A tryptophan near the end of a helix, flanked by a methionine and a phenylalanine, was the most distinctive residue of the site on this target, a DUF2316 family protein from Gleimia hominis. The binder was a nanobody of 123 residues. All structures and outcomes described here came from a computational model, so they are plausible predictions that no measurement has confirmed.

Target sequence: MSINAKQCDATAHELQNLCNKLTVSPAWIATKLGYANEQYLHEVLAIAPSVNPAEVWRVRDFLCAVAAKEGVRVPAFSVLKSSMRSTAKMWFGNWEVPAVD

Starting nanobody: QVQLVETGGGLVQAGGSLRLSCAASGSTFSSYNMGWFRQAPGKEREFVATIDHSGSLTYYADSVKGRFTISRDNGKNMVYLQMHSLKPEDTAIYYCAANRYFFFGGSPGDVYWGQGTQVTVSS

In silico complex, binder last:
């Protein structure tokens, strides 16, 4: 398994675990992110081959913002570390995280 | 540890095509993810396309989807950007870049950059 495949597997696991800890529904999350349906959210969380890496970062940042509002502890991400966000924006382009109301 | 040299830039009319090449020197080229970036005068450098070390995963900026294709040849240590349907807005210096992490480049010192090649698209 390549380094990239191991990183994708670990990231998908970490994101799904965070999403499962939140009280908001996947439908609500998908709506806030502007997705047409929950299926696309699930594809992003699983890092399906067609998903833009910037969208993975965008979901990660949004889930962290929701977690902060809910008082849920965010686990340490092994790949999508906050110290790497500037480099990721350079590689993949900027992304915008919606407000958590 | 990786040196990158871009070629293939030039002057082309709108609607035309160009193919950029990036030659890499280094014994571990096949372990690097590659990208193309561009910088227009007075603007920040922006992402164009990336390809993973195996060549199986590619991503594009929305502004170039359907018009540009990134590819690589690990046997020749080459990365390419095939550009079609060029617009004046594509005018920029195009840079090849290499890094070891697909989702991000690691620390800034882990990203290697070429010197760039000028692409100019006239109306």
């Amino acid at each position: 398994m390549s380094i990239n495949a191991k990183q994708c597997d670990a990231t998908a696991h970490e994101l799904q675990n965070l999403c499962n800890k939140l009280t908001v529904s996947p439908a609500w999350i998908a709506t806030k992110l502007g997705y047409a349906n929950e299926q696309y959210l699930h594809e992003v969380l699983a890092i399906a081959p067609s998903v833009n890496p910037a969208e993975v970062w965008r979901v990660r940042d949004f889930l962290c913002a929701v977690a902060a509002k809910e008082g849920v502890r965010v686990p340490a991400f092994s790949v999508l570390k906050s110290s790497m966000r500037s480099t990721a924006k350079m590689w993949f382009g900027n992304w915008e995280v919606p407000a958590v109301d | 540890q990786v040196q990158l040299v871009e070629t293939g830039g030039g002057l082309v009319q709108a609607g035309g095509s160009l193919r950029l090449s990036c030659a890499a020197s280094g014994s571990t080229f096949s372990s690097y993810n590659m990208g193309w970036f561009r910088q227009a005068p007075g603007k920040e450098r922006e992402f164009v396309a990336t390809i993973d070390h195996s060549g199986s995963l590619t991503y594009y900026a929305d502004s170039v989807k359907g018009r540009f294709t990134i590819s690589r040849d690990n046997g020749k240590n080459m990365v390419y950007l095939q550009m079609h349907s060029l617009k004046p807005e594509d005018t920029a210096i195009y840079y090849c870049a290499a890094n070891r992490y697909f989702f991000f480049g690691g620390s800034p010192g882990d990203v290697y950059w070429g010197q760039g090649t000028q692409v100019t698209v006239s109306s």

Residues are numbered sequentially along each chain, not by an antibody scheme. That tryptophan, the target's Trp91, initially lay against the nanobody's Phe37 and Phe47 in the framework, Thr50 in CDR2 and Asn99 in CDR3. Each candidate carried substitutions in the nanobody and was compared with the template, meaning the best design up to that point.

The first candidate combined Asn99→Leu and Phe103→Tyr in CDR3. Asn99 had rested on the target's Trp91, while Phe103 only grazed its Phe92. Predicted binding was weaker, and the model could not place the nanobody with confidence. Leucine is ordinarily a reasonable neighbour for an indole ring, so the old contacts offered no clear explanation.

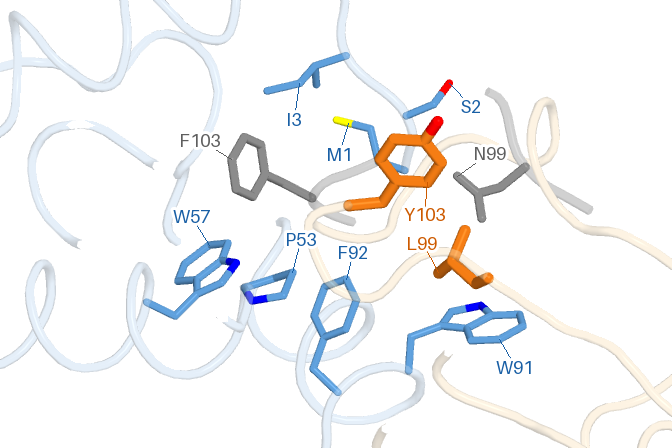
Phe103→Tyr and Asn99→Leu near the target's Pro53, Trp57, Trp91 and Phe92, with old side chains gray, new ones orange and target residues blue. Each close-up shows one of several predicted models, with close polar atoms joined by dashes; the text follows the consensus of the predictions, so the two can differ.

Asn99→Met came next, with Gly106→Leu, at a CDR3 position whose backbone hydrogen-bonded to the target's Thr87. Computed binding went down, leaving no reliable pose. Glycine permits backbone angles that leucine disfavours, so the loop may have been strained, although the methionine could also have been responsible.

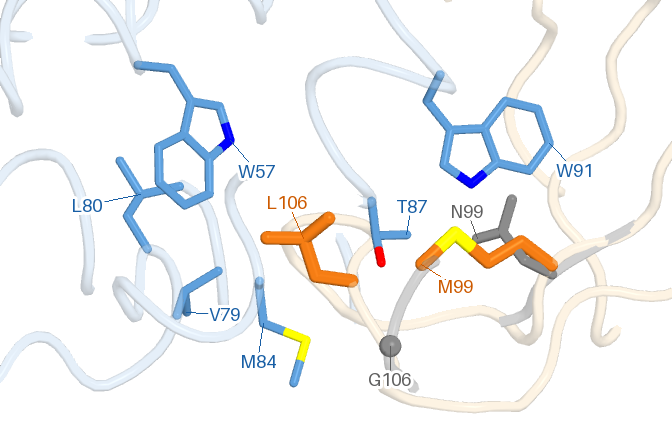
Gly106→Leu and Asn99→Met, overlaid on the earlier pose, with the target's Met84, Thr87 and Trp91.

Another candidate joined Asn99→Leu to Tyr101→Asn and Val111→Trp, all in CDR3. Tyr101 had brushed the target's Gln7, and Val111 had just reached Trp91, on which Asn99 lay. The result was weaker predicted binding and an uncertain placement. Two larger side chains beside the same indole may have crowded it.

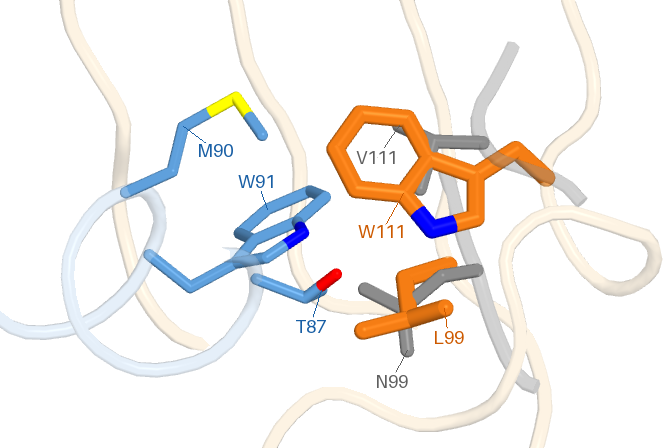
Val111→Trp and Asn99→Leu beside the target's Thr87, Met90 and Trp91.

Asn99→Arg was then paired with Arg100→Leu, moving a positive charge to the position against the target's Trp91 from one with no lasting target contact. Predicted binding weakened, and no dependable complex emerged. Arginine often stacks well on tryptophan, and the contacts did not reveal why this pair fared poorly.

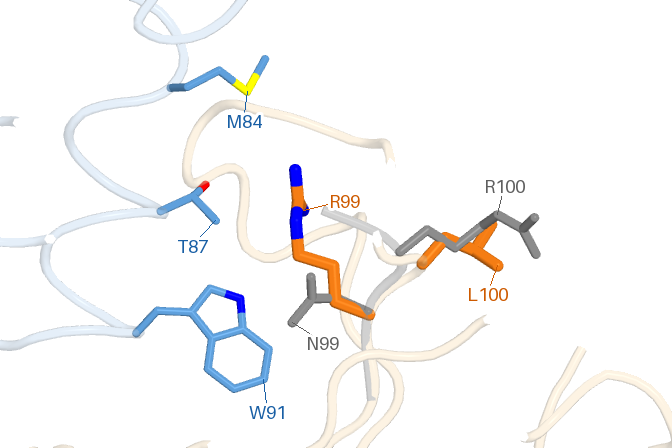
Asn99→Arg and Arg100→Leu, overlaid on the earlier pose, near the target's Met84, Thr87 and Trp91.

Ala97→Tyr and Phe102→Gln altered two light CDR3 contacts, the alanine's with the target's Trp91 and the phenylalanine's with its Asn4 and Gln7. Computed binding fell, with the pose unresolved. A tyrosine may have been too large for the base of the loop, or the ring at 102 may have mattered more than its faint contacts suggested.

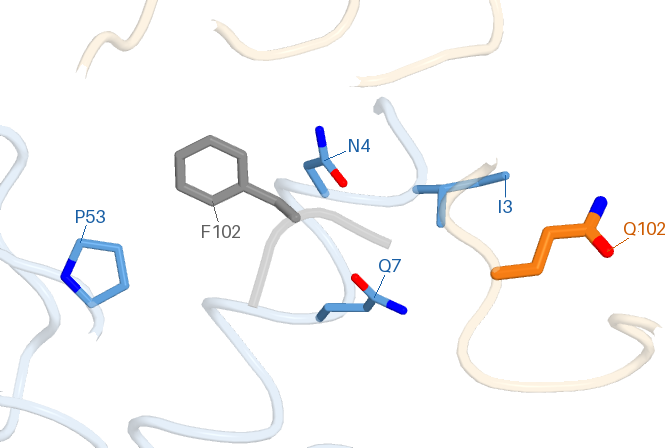
Phe102→Gln, overlaid on the earlier pose, with the target's Ile3, Asn4, Gln7 and Pro53.

Ser107→Arg and Val111→Ile followed, also in CDR3, where the serine had skimmed the target's Met84 and the valine its Trp91. Predicted binding was stronger, and this candidate became the template. Ile111 now packed against Trp91, while Arg107 made only light contact with the target's Thr87. Elsewhere, the nanobody's Leu57 and Tyr59 reached the target's Asn4 and Pro49, respectively, and its Lys65 hydrogen-bonded to the backbone of the target's Ser50. Framework Trp113 lost contact with the target's Met90. Isoleucine's extra carbon plausibly filled a gap beside the indole, though neither substitution was tested alone.

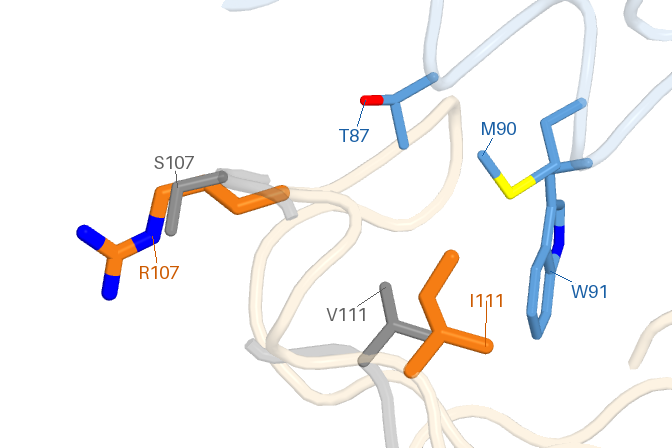
Val111→Ile and Ser107→Arg with the target's Thr87, Met90 and Trp91.

On the new template, Ala97→Tyr, Asn99→Val and Gly106→His were made together. Ala97 and Asn99 both lay against the target's Trp91, and Gly106 still made its backbone hydrogen bond to Thr87. Computed binding dropped sharply, and the nanobody had no settled position. Added bulk at two tight spots was a possible cause, since earlier enlargements at 97 and 106 had also accompanied losses.

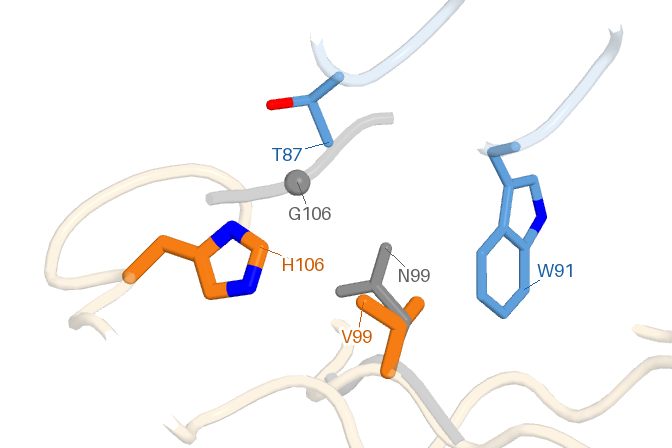
Gly106→His and Asn99→Val, overlaid on the earlier pose, beside the target's Thr87 and Trp91.

The next candidate carried Tyr101→Pro and Phe102→Leu. Tyr101 had no persistent partner, whereas Phe102 now rested on the target's Met84. Predicted binding was much weaker, without a trustworthy pose. Aromatic rings pair well with methionine, and leucine may have been a poor stand-in, but this candidate could not separate that effect from the proline's.

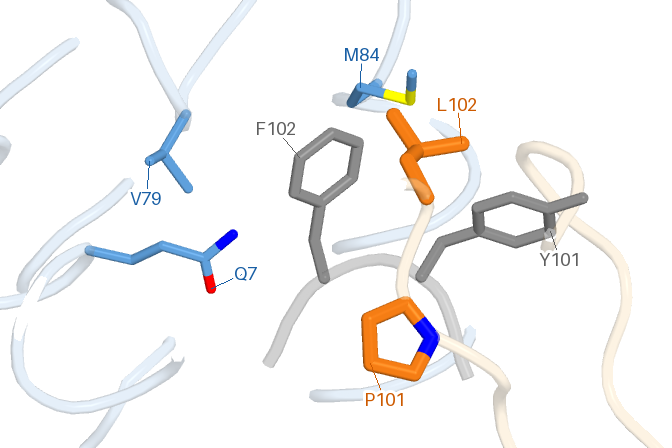
Phe102→Leu and Tyr101→Pro, overlaid on the earlier pose, with the target's Gln7, Val79 and Met84.

Phe103→Leu, Phe104→Leu and Ile111→Gln changed three hydrophobic CDR3 residues. Phe103 had touched the target's Asn4, and Ile111 its Trp91. Phe104 had sat among the target's Cys8, Ile47, Pro53, Leu80 and Phe92, with a backbone hydrogen bond to Trp57. Computed binding went down, and the docking became uncertain. The leucines probably filled less space than the rings had, while glutamine brought a polar group to a nonpolar contact.

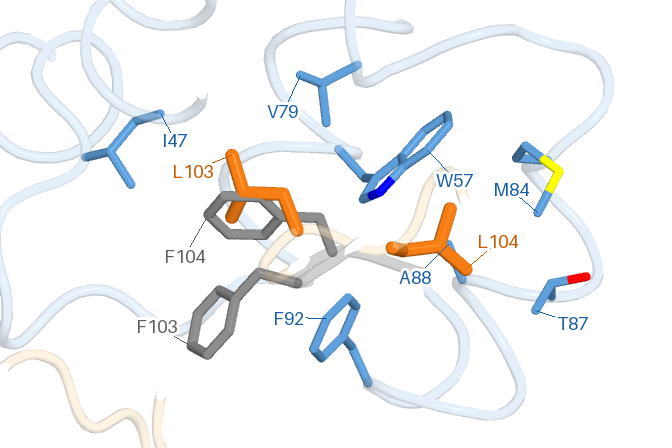
Phe104→Leu and Phe103→Leu among the target's Ile47, Trp57, Val79, Met84 and Phe92.

One candidate spanned all three loops, with Asn33→Asp in CDR1, Thr50→Val in CDR2 and Tyr101→Pro in CDR3. Asn33 had hydrogen-bonded to the target's Asn4, Thr50 had lightly touched its Trp91 and Phe92, and Tyr101 had no regular contact. Predicted binding became far stronger, and all three were carried forward. Val50 packed on both aromatic rings, Asp33 gave up the hydrogen bond and grazed Trp91, and Pro101 still had no steady partner. The nanobody's Phe47 reached the target's Gly93, and Tyr59 met the target's Val51 and traded packing on Pro49 for a hydrogen bond to its backbone. The contacts recently gained by Leu57 and Lys65 disappeared.

Valine has threonine's shape with a methyl in place of the hydroxyl, which should suit an aromatic surface, and proline may have stiffened CDR3. The credit could not be divided, but proline was evidently acceptable here, making Phe102→Leu the likelier cause of the earlier loss.

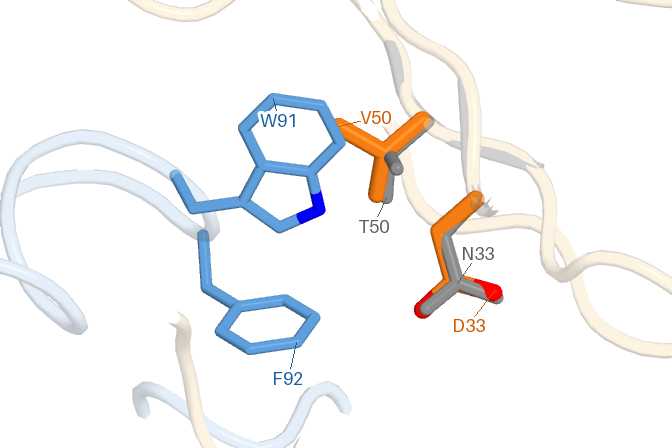
Thr50→Val and Asn33→Asp by the target's Trp91 and Phe92, with the old binder overlaid on the new pose.

Val50→Gly was then combined with Phe103→Tyr. The valine had covered the target's Trp91 and Phe92, and Phe103 by now lay against its Gln7, Cys8, Ile47 and Val79. Computed binding went down steeply, and no convincing pose remained. Removing the valine side chain probably left a cavity beside the two rings, although the tyrosine's effect was not isolated.

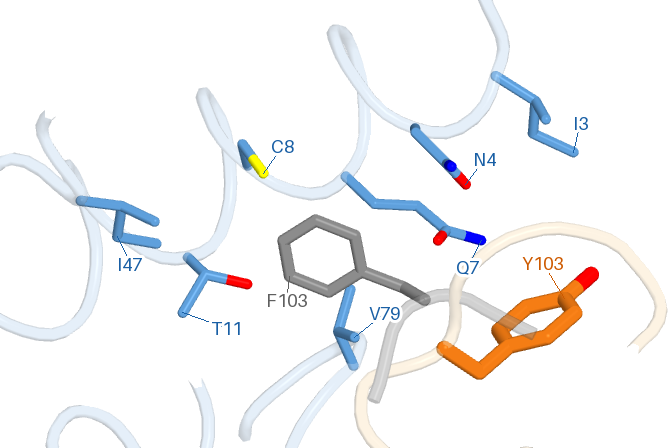
Phe103→Tyr with the target's Asn4, Gln7, Cys8, Ile47 and Val79.

Val50→Met, Asn99→Ser and Phe103→Asp revisited those two positions and added the asparagine lying on the target's Trp91. This gave much weaker predicted binding and no firm placement. Aspartate replaced a ring with a charge among largely nonpolar neighbours, a likely penalty. Methionine may also have been too long for the valine's space.

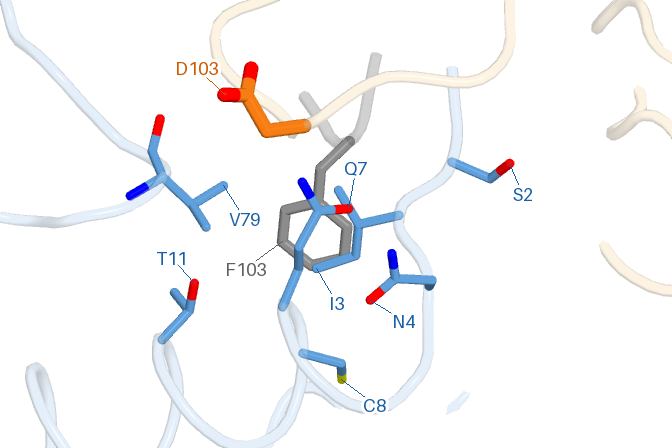
Phe103→Asp near the target's Asn4, Gln7, Cys8, Thr11 and Val79.

Gly35→Leu in CDR1 accompanied Phe104→Pro and Gly105→Ile in CDR3. Gly35 had just touched the target's Trp91, and Gly105 its Thr87 and Phe92. Phe104 had occupied a pocket formed by the target's Ile47, Pro53, Val56, Trp57, Val79 and Leu80. Predicted binding weakened greatly, and the model settled on no arrangement. Proline could hardly have filled that pocket, and the two glycine positions may have lacked room for side chains.

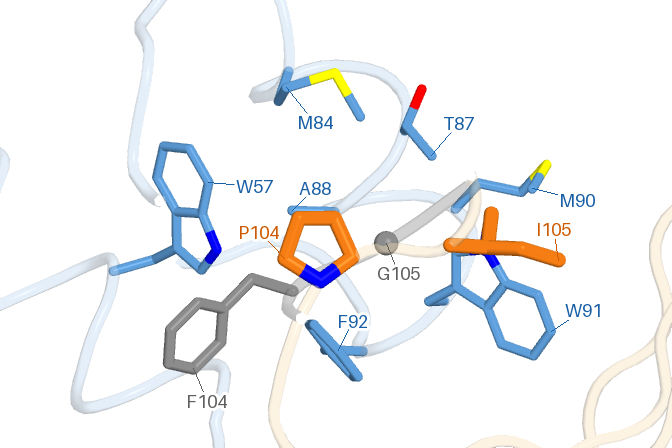
Phe104→Pro and Gly105→Ile with the target's Trp57, Thr87, Trp91 and Phe92.

Methionine was tried at two sites, as Tyr59→Met in CDR2 and Ala97→Met in CDR3. Tyr59 had hydrogen-bonded to the backbone of the target's Pro49 and lain across its Val51, Asn52, Pro53 and Phe92, while Ala97 sat against Trp91. A large fall in computed binding followed, with the pose in doubt. Methionine has neither tyrosine's flat ring nor its hydroxyl, and at 97 it may have been too bulky.

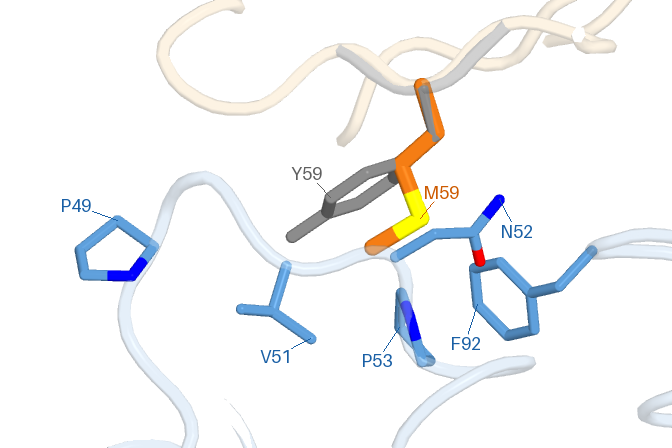
Tyr59→Met, overlaid on the earlier pose, with the target's Pro49, Val51, Asn52, Pro53 and Phe92.

Asn99→Lys was paired with Phe103→Tyr. The asparagine had packed on the target's Trp91, and the phenylalanine on its Gln7, Cys8, Ile47 and Val79. Computed binding went up, making this the template. Lys99 kept the contact with Trp91. Tyr103 retained Gln7, Cys8 and Ile47, exchanged Val79 for the target's Asn4 and Pro53, and added a backbone hydrogen bond to Gln7. The nanobody's Phe104 also reached Cys8, and the backbone of its Arg107 hydrogen-bonded to the target's Thr87.

Lysine can lay its chain along an indole and offer its charge to the ring face, while tyrosine may have suited the partly polar surface near Asn4 and Gln7. Both explanations were tentative, because arginine at 99 and tyrosine at 103 had appeared in weaker candidates, with other partners and on earlier templates.

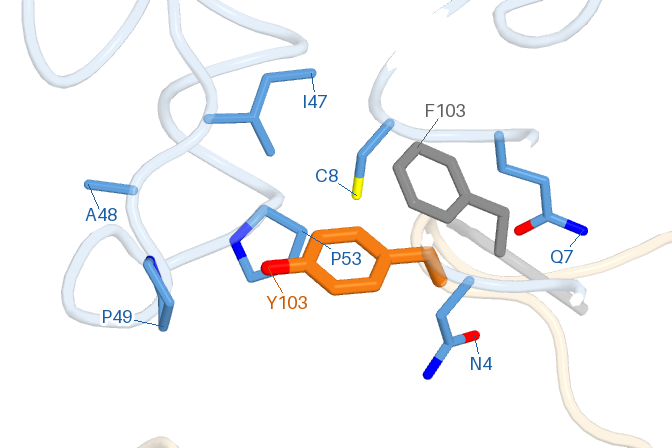
Phe103→Tyr with the target's Asn4, Gln7, Cys8, Ile47 and Pro53.

Gly35→Glu and Phe102→Lys introduced two charges. The glycine had been at the edge of the target's Trp91, and the phenylalanine had rested on its Gln7, Val79 and Met84. Predicted binding was far weaker, and the complex was poorly defined. Glutamate may not have fitted beside the indole, and position 102 had again lost its ring, as in the weaker glutamine and leucine candidates.

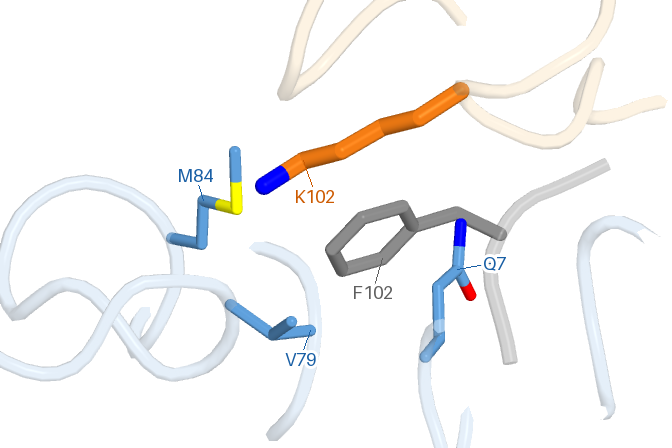
Phe102→Lys, overlaid on the earlier pose, with the target's Gln7, Val79 and Met84.

Gly105→Asp and Pro108→Val changed two CDR3 residues that can shape a turn. Gly105 had brushed the target's Thr87, Ala88 and Phe92, and Pro108 had lain on its Ser83. Computed binding fell a long way, and the nanobody shifted. Asp105 found no stable partner, and Val108 met the target's Met84. The nanobody's Tyr103 left Cys8, Ile47 and Pro53 and reached the target's Ile3, while Asp33 hydrogen-bonded to the target's Ser2. An altered loop shape probably drew the tyrosine out of its seat, and the new contacts did not appear to compensate.

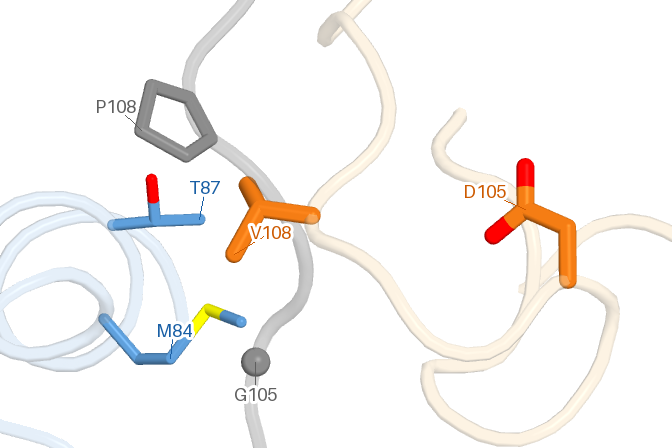
Pro108→Val and Gly105→Asp near the target's Met84 and Thr87, with the old binder overlaid on the new pose.

Ala97→Glu, Phe104→Trp and Pro108→Gln were also made in CDR3. Ala97 had touched the target's Trp91, and Pro108 its Ser83. Phe104 had filled its pocket, now extending to the target's Gln7, Cys8 and Thr11, and made a backbone hydrogen bond to Trp57. Predicted binding was much weaker, with no credible pose. Tryptophan may have overfilled the pocket, though a charge beside Trp91 or the loss of the proline could also have been responsible.

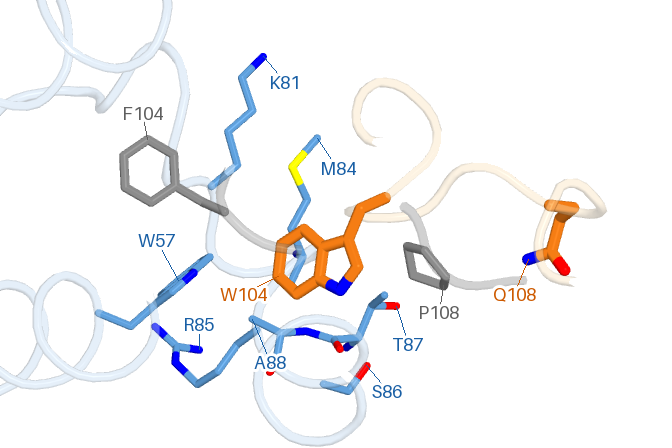
Phe104→Trp and Pro108→Gln, overlaid on the earlier pose, near the target's Trp57, Met84, Thr87 and Ala88.

The best design overall was the template carrying Asn33→Asp, Thr50→Val, Asn99→Lys, Tyr101→Pro, Phe103→Tyr, Ser107→Arg and Val111→Ile. Its predicted binding was far stronger than the starting nanobody's, and its interface was modelled with confidence.

Final nanobody: QVQLVETGGGLVQAGGSLRLSCAASGSTFSSYDMGWFRQAPGKEREFVAVIDHSGSLTYYADSVKGRFTISRDNGKNMVYLQMHSLKPEDTAIYYCAAKRPFYFGGRPGDIYWGQGTQVTVSS

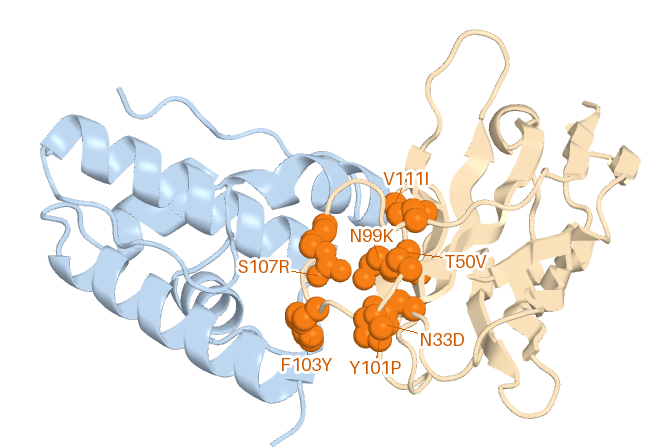
The whole final complex, with the target pale blue, the binder pale orange and side chains that differ from the start shown as orange spheres.

The predictions favoured a binder that enclosed the target's Trp91 with closely fitting side chains. These were aromatic rings at nanobody positions 37 and 47, compact hydrophobic residues at 50 and 111, alanine at 97 and lysine at 99, with Trp113 covering the target's adjacent Met90. They also favoured three consecutive aromatics in CDR3: Phe102 over the target's Val79 and Met84, Tyr103 against its Asn4, Gln7 and Cys8, and Phe104 in the pocket around its Ile47, Trp57 and Leu80. Tyr59 supplied a ring and a hydrogen bond along the target's Pro49 to Pro53 stretch.

Since substitutions always came in groups, the cautions were likewise inferences. The predictions argued against enlarging Ala97 or the glycines at 35, 105 and 106, against replacing Val50 with glycine or methionine, and against losing Pro108. Above all, they favoured keeping the rings at 59, 102, 103 and 104, with the last remaining a phenylalanine.